# Mutating a minibinder against a bacterial helix-turn-helix protein

The site on this bacterial helix-turn-helix protein mixes nonpolar and aromatic patches with many acidic side chains. A binder has to cover the former without leaving the latter stripped of water and short of polar partners. All effects on binding described here, like the structures behind them, are computed rather than measured.

Target sequence: MEINIIKTEKEYKEALKELDNLLYAKENSSKAEKLEILSILVEDYENKHYKIEAPDPIEAINFRIEQLGLSRKDLEKSIGSRSKVSEILNKRRPLTLSMIRKLHKNLNIPADILIQEIHTKRA

Starting binder sequence: RSRKAKILEYRIRHLIQRVFGDDFKKQLEILIALEEIVEGNDDDKDKIKKLKALLEALEKIEEEKKAQ

In silico complex, binder last:
């Protein structure tokens, strides 16, 4: 297998097929190295050509409490007072790192969603 | 976490955004399901099995969208 930087969509699709073959193949040191290198090349192409917005952190919090049958009151454990919960959910106050850790731990929301910048309305 | 599991997780994350980039609710549903697999109590072998199943399901959805 020749390993080159992926420059076209055709090359990308071929690389994805080979990546799938390596993911399902019996492991050995040579195939494990090829899998890593090919994954890096595929990631490089994707990062250049497929810029996709991550989900909004506040939408994720609201979705997760709905999914769990919880309410805003249940966020007090992770965020703080009722007033602070309201300010966070209405984008008037940013999440602190402590809040992010607790939301991740208590609600299993991926941390990389929660660390995104929130554009607050308070100036 | 093994290298294969890490590569599978990355493949799934990228594919979620590519297939459901305009459907944030569906993205969130699948991202949370992915987090539950990664953070769960299964051993590495069972996690890889679940990750492969999720990846295959997403790949099928992508192929169906291309056929339309």
């Amino acid at each position: 297998m020749e390993i080159n930087i992926i420059k076209t969509e055709k090359e990308y699709k071929e690389a994805l097929k080979e990546l799938d073959n390596l993911l399902y193949a019996k492991e050995n040191s040579s195939k494990a190295e090829k899998l890593e290198i090919l994954s890096i090349l595929v990631e490089d192409y994707e990062n250049k050509h497929y810029k996709i917005e991550a989900p909004d952190p506040i939408e994720a919090i609201n979705f997760r409490i709905e999914q769990l049958g919880l309410s805003r009151k249940d966020l007090e454990k992770s965020i703080g007072s009722r007033s602070k919960v309201s300010e966070i959910l209405n984008k008037r106050r940013p999440l602190t790192l402590s809040m992010i850790r607790k939301l991740h731990k208590n609600l299993n929301i991926p941390a990389d969603i929660l660390i995104q910048e929130i554009h607050t309305k308070r100036a | 976490r093994s290298r294969k599991a890490k590569i599978l997780e990355y493949r799934i994350r990228h594919l979620i955004q590519r297939v459901f980039g305009d459907d944030f609710k569906k993205q969130l549903e699948i991202l949370i399901a992915l987090e539950e697999i990664v953070e769960g109590n299964d051993d590495d072998k069972d996690k890889i099995k679940k990750l492969k199943a999720l990846l295959e399901a997403l790949e099928k959805i992508e192929e169906e969208k291309k056929a339309q």

The binder has 68 residues and meets the target with three helices. Each trial mutates the current lead, the best design so far. Target residues are labelled as such; all other residues, and all mutations, belong to the binder.

## 1. Arg11Leu, Phe24Arg and Glu56Asp

Applied to the starting design, Arg11Leu, Phe24Arg and Glu56Asp are predicted to strongly disfavor binding. Originally, Arg11 in helix 1 lies against target Leu19 and forms a salt bridge with target Glu46, Phe24 grazes target Glu59, and Glu56 hydrogen-bonds to target Tyr24. The variant cannot be placed reliably, but leucine cannot keep the salt bridge, a plausible cost.

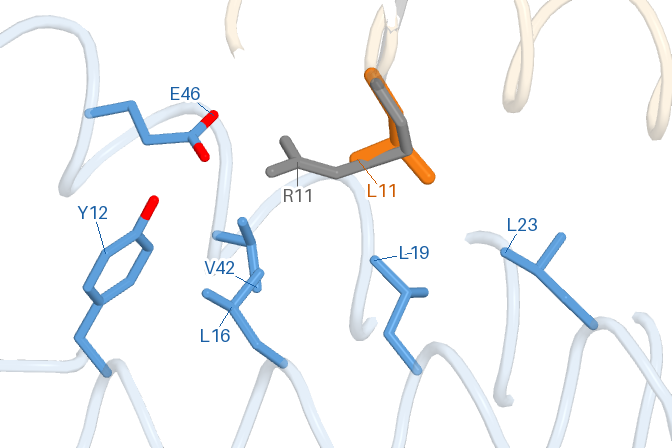
Arg11Leu is overlaid on the earlier pose near target Leu19 and Glu46, with the old side chain gray, the new one orange and target residues blue. Dashes in these pictures mark polar contacts in a single prediction; the text goes by what most predictions agree on, which may be fewer bonds.

## 2. His14Gly, Lys52Phe and Leu55Ser

In predicted binding, the His14Gly, Lys52Phe and Leu55Ser variant is impaired. In the lead, His14 rests on target Glu46 and Tyr50, while Lys52 hydrogen-bonds to the backbone of target Leu23, a residue Leu55 just reaches. The new arrangement is uncertain, though glycine removes a packing surface and phenylalanine a hydrogen-bond donor.

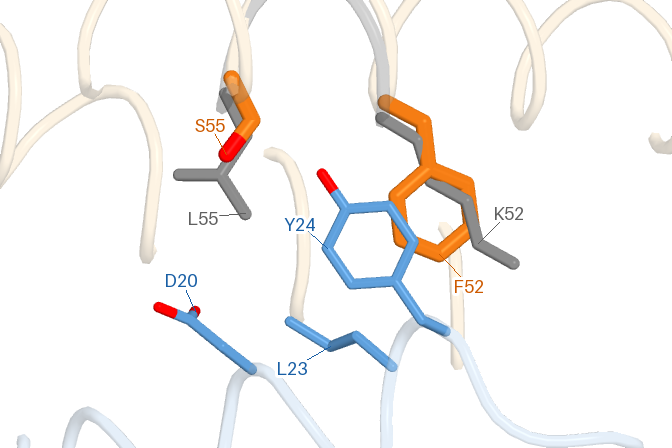
Lys52Phe and Leu55Ser appear beside target Asp20, Leu23 and Tyr24.

## 3. Tyr10Trp and Lys25Tyr

Against the current lead, the Tyr10Trp and Lys25Tyr variant loses on predicted affinity. Beforehand, Tyr10 in helix 1 contacts target Glu43, and Lys25 in helix 2 contacts target Phe63. The bulkier replacements may fit poorly, but no dependable model of the complex shows this.

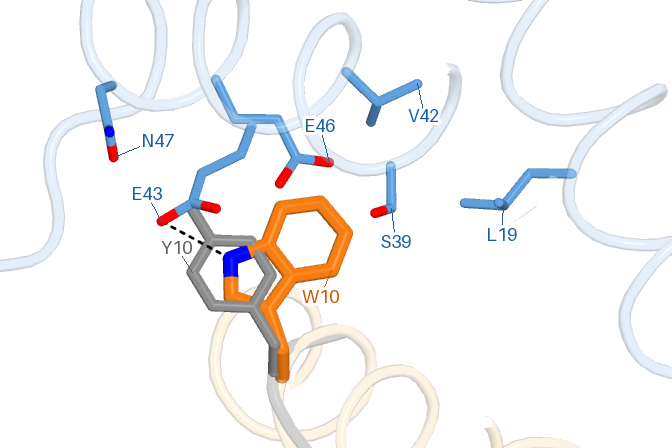
Tyr10Trp is shown with target Glu43, Glu46 and Asn47.

## 4. Tyr10Gln, His14Phe and Gln27Leu

The Tyr10Gln, His14Phe and Gln27Leu variant is expected to bind about as well as the lead. Phe14 keeps the histidine's contacts and adds target Ile52, and Leu27 settles on target Pro55, which glutamine only brushed. Gln10, however, gives up most of the packing on target Glu43. These changes may cancel, and none is kept.

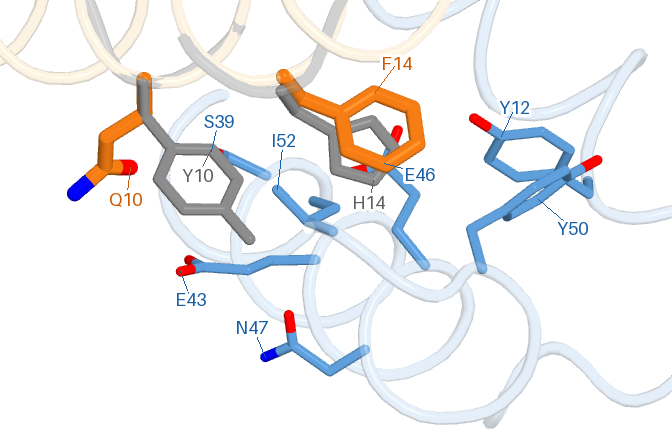
His14Phe and Tyr10Gln are drawn with target Glu43, Glu46, Tyr50 and Ile52.

## 5. Arg11His and Glu56Leu

Arg11His and Glu56Leu, when placed in the lead, shift computed binding very unfavorably. Histidine is shorter than arginine and mostly neutral, a poor partner for target Glu46, and leucine's side chain cannot hydrogen-bond to target Tyr24. Either loss could matter, although the variant's position is unresolved.

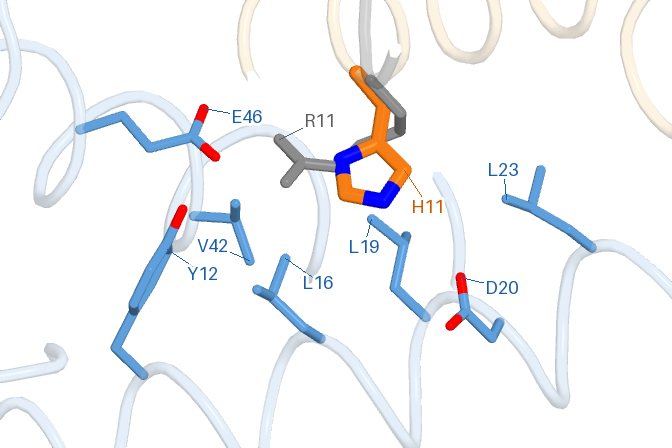
Arg11His appears near target Leu19, Val42 and Glu46.

## 6. Leu8Val, Gln17Leu and Leu31Ser

Applied to the current lead, Leu8Val, Gln17Leu and Leu31Ser disfavor modelled binding. The original residues contact target Leu23, Ile52 and Pro55, respectively. Shortening both leucines probably weakens nonpolar packing, but the new contacts cannot be assigned with confidence.

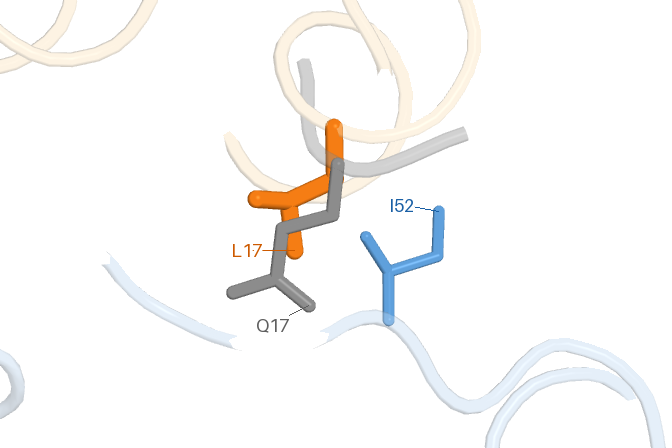
Gln17Leu is shown beside target Ile52.

## 7. Glu35Trp, Lys52Phe and Lys66Gln

Predicted binding is impaired in the Glu35Trp, Lys52Phe and Lys66Gln variant. Trp35 keeps target Pro110 and adds target His104 and Asn108, Gln66 removes a like charge near target Lys13, and Tyr10 gains a hydrogen bond to target Glu46. Phe52 lies against target Leu23 and Tyr24 but loses the lysine's backbone hydrogen bond. That loss may contribute, though the contacts do not clearly explain the result.

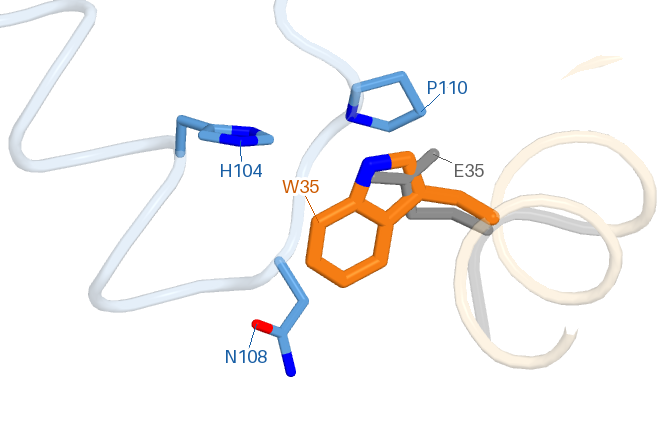
Glu35Trp is drawn with target His104, Asn108 and Pro110.

## 8. Lys4Val, Ile7Tyr and Lys66Tyr

Against the lead, the Lys4Val, Ile7Tyr and Lys66Tyr variant loses on computed affinity. Lys4 originally hydrogen-bonds to the backbone of target Leu23, Ile7 fits against target Leu35, Glu36 and Ser39, and Lys66 sits near target Lys13. No trustworthy pose emerges, but valine cannot supply that bond, and Tyr7 may crowd the target helix.

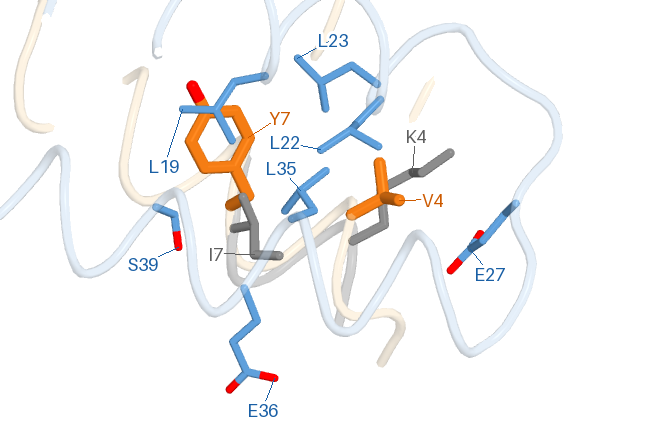
Ile7Tyr and Lys4Val appear with target Leu23, Glu27, Leu35 and Ser39.

## 9. Arg11Asn, Arg18Leu and Lys66Leu

The Arg11Asn, Arg18Leu and Lys66Leu variant is predicted to be a much weaker binder. Its placement is uncertain, but it can reproduce neither the Arg11 salt bridge nor the Arg18 hydrogen bond to target Tyr12. Any relief of repulsion from target Lys13 appears insufficient. Every Arg11 replacement accompanies a large loss, suggesting that arginine matters here, although none is tested alone.

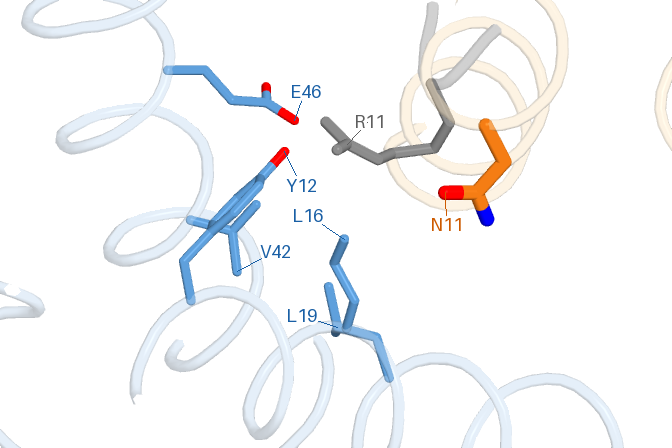
Arg11Asn is shown near target Tyr12, Leu19 and Glu46.

## 10. His14Phe and Leu28Met

His14Phe and Leu28Met, when placed in the lead, favorably shift predicted binding. Phe14 again extends to target Ile52. Met28 in helix 2 retains target Pro55, Ala60 and Phe63 and also reaches target Ile113, while nearby Phe24 gains contact with target Phe63. Fuller nonpolar coverage is the likely benefit, with neither mutation isolated. This variant replaces the starting design as the current lead.

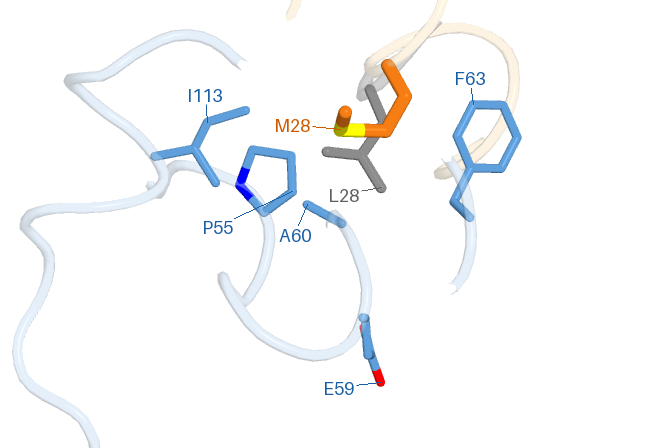
Leu28Met is drawn among target Pro55, Ala60, Phe63 and Ile113.

## 11. Arg3Val, Tyr10Lys and Glu56Asp

Applied to the current lead, Arg3Val, Tyr10Lys and Glu56Asp are predicted to be roughly binding-neutral. Val3 still touches target Glu36 but loses the salt bridge to it. Lys10 trades a hydrogen bond to target Asn47 for a salt bridge with target Glu43, and Asp56 takes over from Glu59 in hydrogen-bonding to target Tyr24. The exchanges seem to balance, and the lead stands.

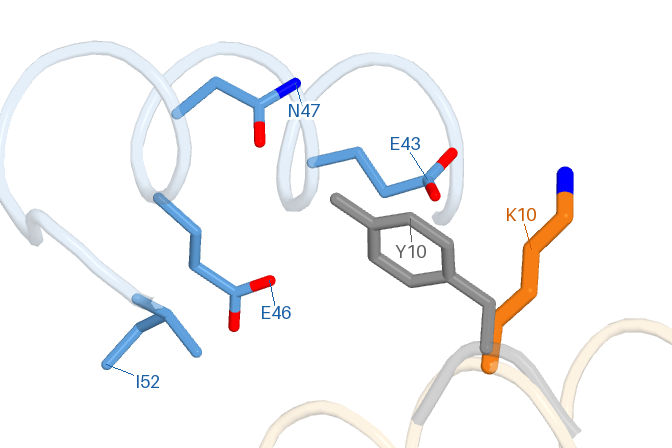
Tyr10Lys appears beside target Glu43, Glu46 and Asn47.

## 12. Lys25Trp and Leu55Ile

In modelled binding, the Lys25Trp and Leu55Ile variant is severely impaired. Trp25 contacts target Phe63 as lysine did, while Ile55 loses faint contact with target Leu23 and Tyr24. Hydrogen bonds also rearrange: Tyr10 switches from target Asn47 to target Glu46, Arg18 releases target Tyr12, and Glu56 replaces Glu59 at target Tyr24. These changes do not readily explain so large a loss.

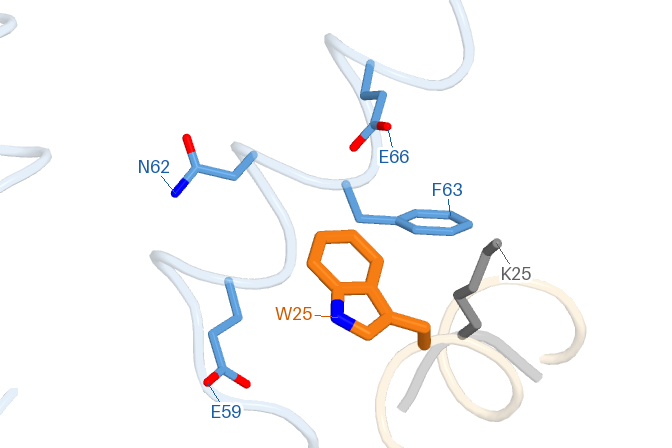
Lys25Trp is shown with target Glu59, Phe63 and Glu66.

## 13. Arg13Ile, Ile32Met and Glu59Leu

Against the current lead, the Arg13Ile, Ile32Met and Glu59Leu variant loses on expected affinity. Ile13 forfeits a salt bridge with target Asp112, and Met32 simply preserves contact with target Arg64. Leu59 removes a like charge near target Asp20, but also the hydrogen bond to target Tyr24. The lost polar contacts may outweigh the relieved repulsion.

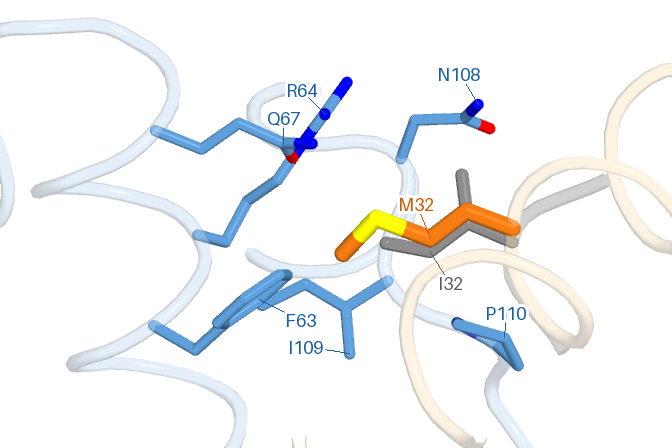
Ile32Met is drawn near target Phe63, Arg64 and Pro110.

## 14. Arg3Leu, Leu55Tyr and Glu59Lys

The Arg3Leu, Leu55Tyr and Glu59Lys variant is computed to be a stronger binder than the lead. Leu3 exchanges a salt bridge for broader packing across target Ala32, Leu35 and Glu36. In helix 3, Tyr55 hydrogen-bonds to target Asp20, and Lys59 turns repulsion from that carboxylate into a salt bridge. Elsewhere, Ile7 gains target Leu23, although Arg18 loses its bond to target Tyr12. Both packing and charge matching plausibly help, and all three mutations carry forward.

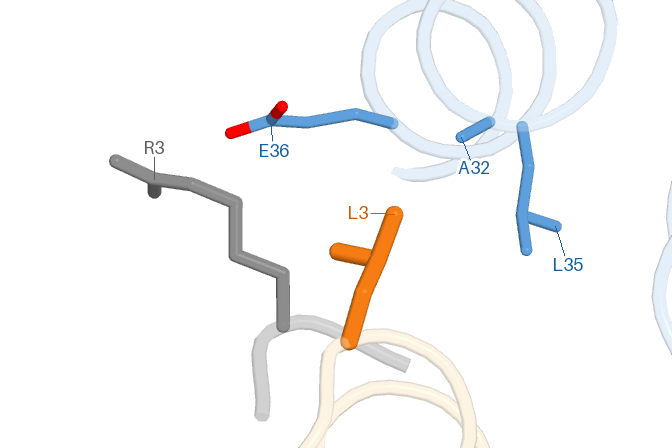
Arg3Leu appears with target Ala32, Leu35 and Glu36.

## 15. Gln17His, Lys25Arg and Glu36Met

Gln17His, Lys25Arg and Glu36Met, when placed in the current lead, shift modelled binding favorably. His17 keeps target Ile52 and adds target Ala54. Arg25 stays on target Phe63 and, perhaps through its longer reach, forms a salt bridge with target Glu66. Met36 rests on target Asn108, which glutamate only skimmed, and Glu35 gains a hydrogen bond to target His104. Any of these gains may contribute, and the variant becomes the lead.

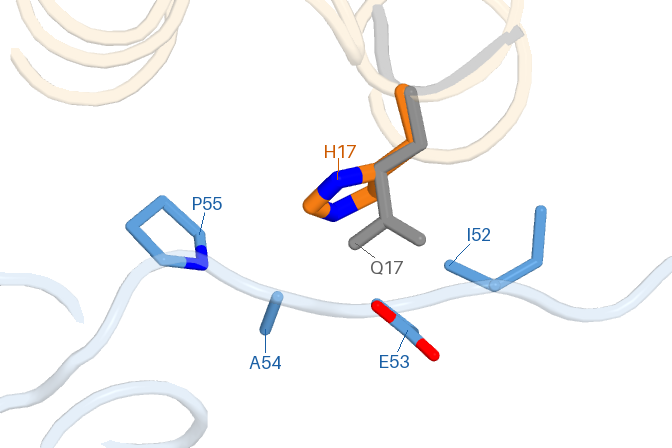
Gln17His is shown beside target Ile52 and Ala54.

## 16. Glu9Lys and Glu35Asp

Applied to the current lead, Glu9Lys and Glu35Asp leave predicted binding about the same. Position 9, previously without a steady contact, gains a salt bridge with target Asp112. The shorter Asp35 keeps target Pro110 but no longer reaches target His104. Gain and loss may offset each other, and neither mutation is retained.

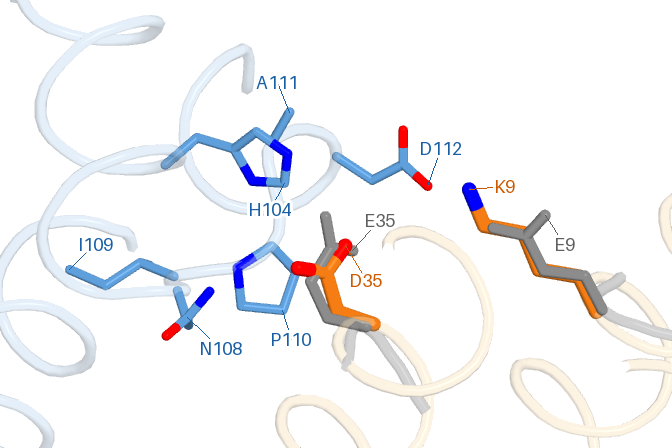
Glu35Asp and Glu9Lys are drawn with target His104, Pro110 and Asp112.

## The final design and the target's preferences

The best design is the lead from trial 15, carrying Arg3Leu, His14Phe, Gln17His, Lys25Arg, Leu28Met, Glu36Met, Leu55Tyr and Glu59Lys. It is predicted to bind far better than the starting design, with a confidently modelled interface.

Final binder sequence: RSLKAKILEYRIRFLIHRVFGDDFRKQMEILIALEMIVEGNDDDKDKIKKLKALYEALKKIEEEKKAQ

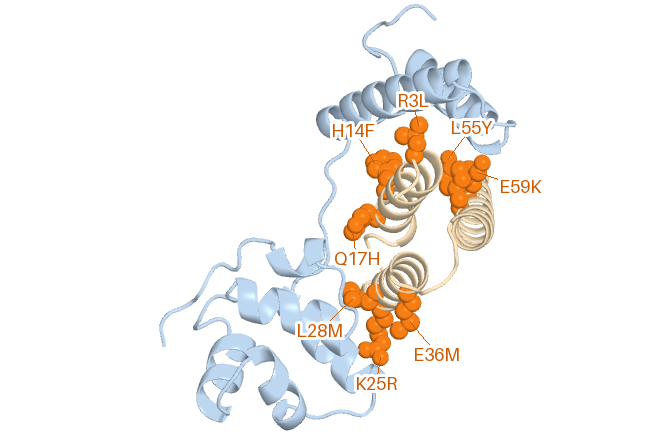
The final complex shows the target in pale blue and the binder in pale orange, with side chains that differ from the start as orange spheres.

The predictions favor broad nonpolar packing, although mutations arrive in groups and individual preferences remain inferences. Leu3, Ile7 and Leu8 cover the surface around target Leu23 and Leu35, aromatic Phe14 spans target Tyr50 and Ile52, and flexible Met28 reaches among target Pro55, Phe63 and Ile113.

They also favor positive partners for the target's carboxylates: above all Arg11 for target Glu46, along with Arg13 for target Asp112, Arg25 for target Glu66, and Lys59 for target Asp20. Hydrogen-bond donors complete the pattern, with Tyr55 engaging that same aspartate and Lys4 the target backbone.

The computed losses argue against replacing Arg11, shrinking the side chains at positions 8, 14 and 31, or placing aromatic rings at positions 25 and 52. Extra bulk alone does not reliably improve predicted binding; it appears most useful where it extends an existing nonpolar contact.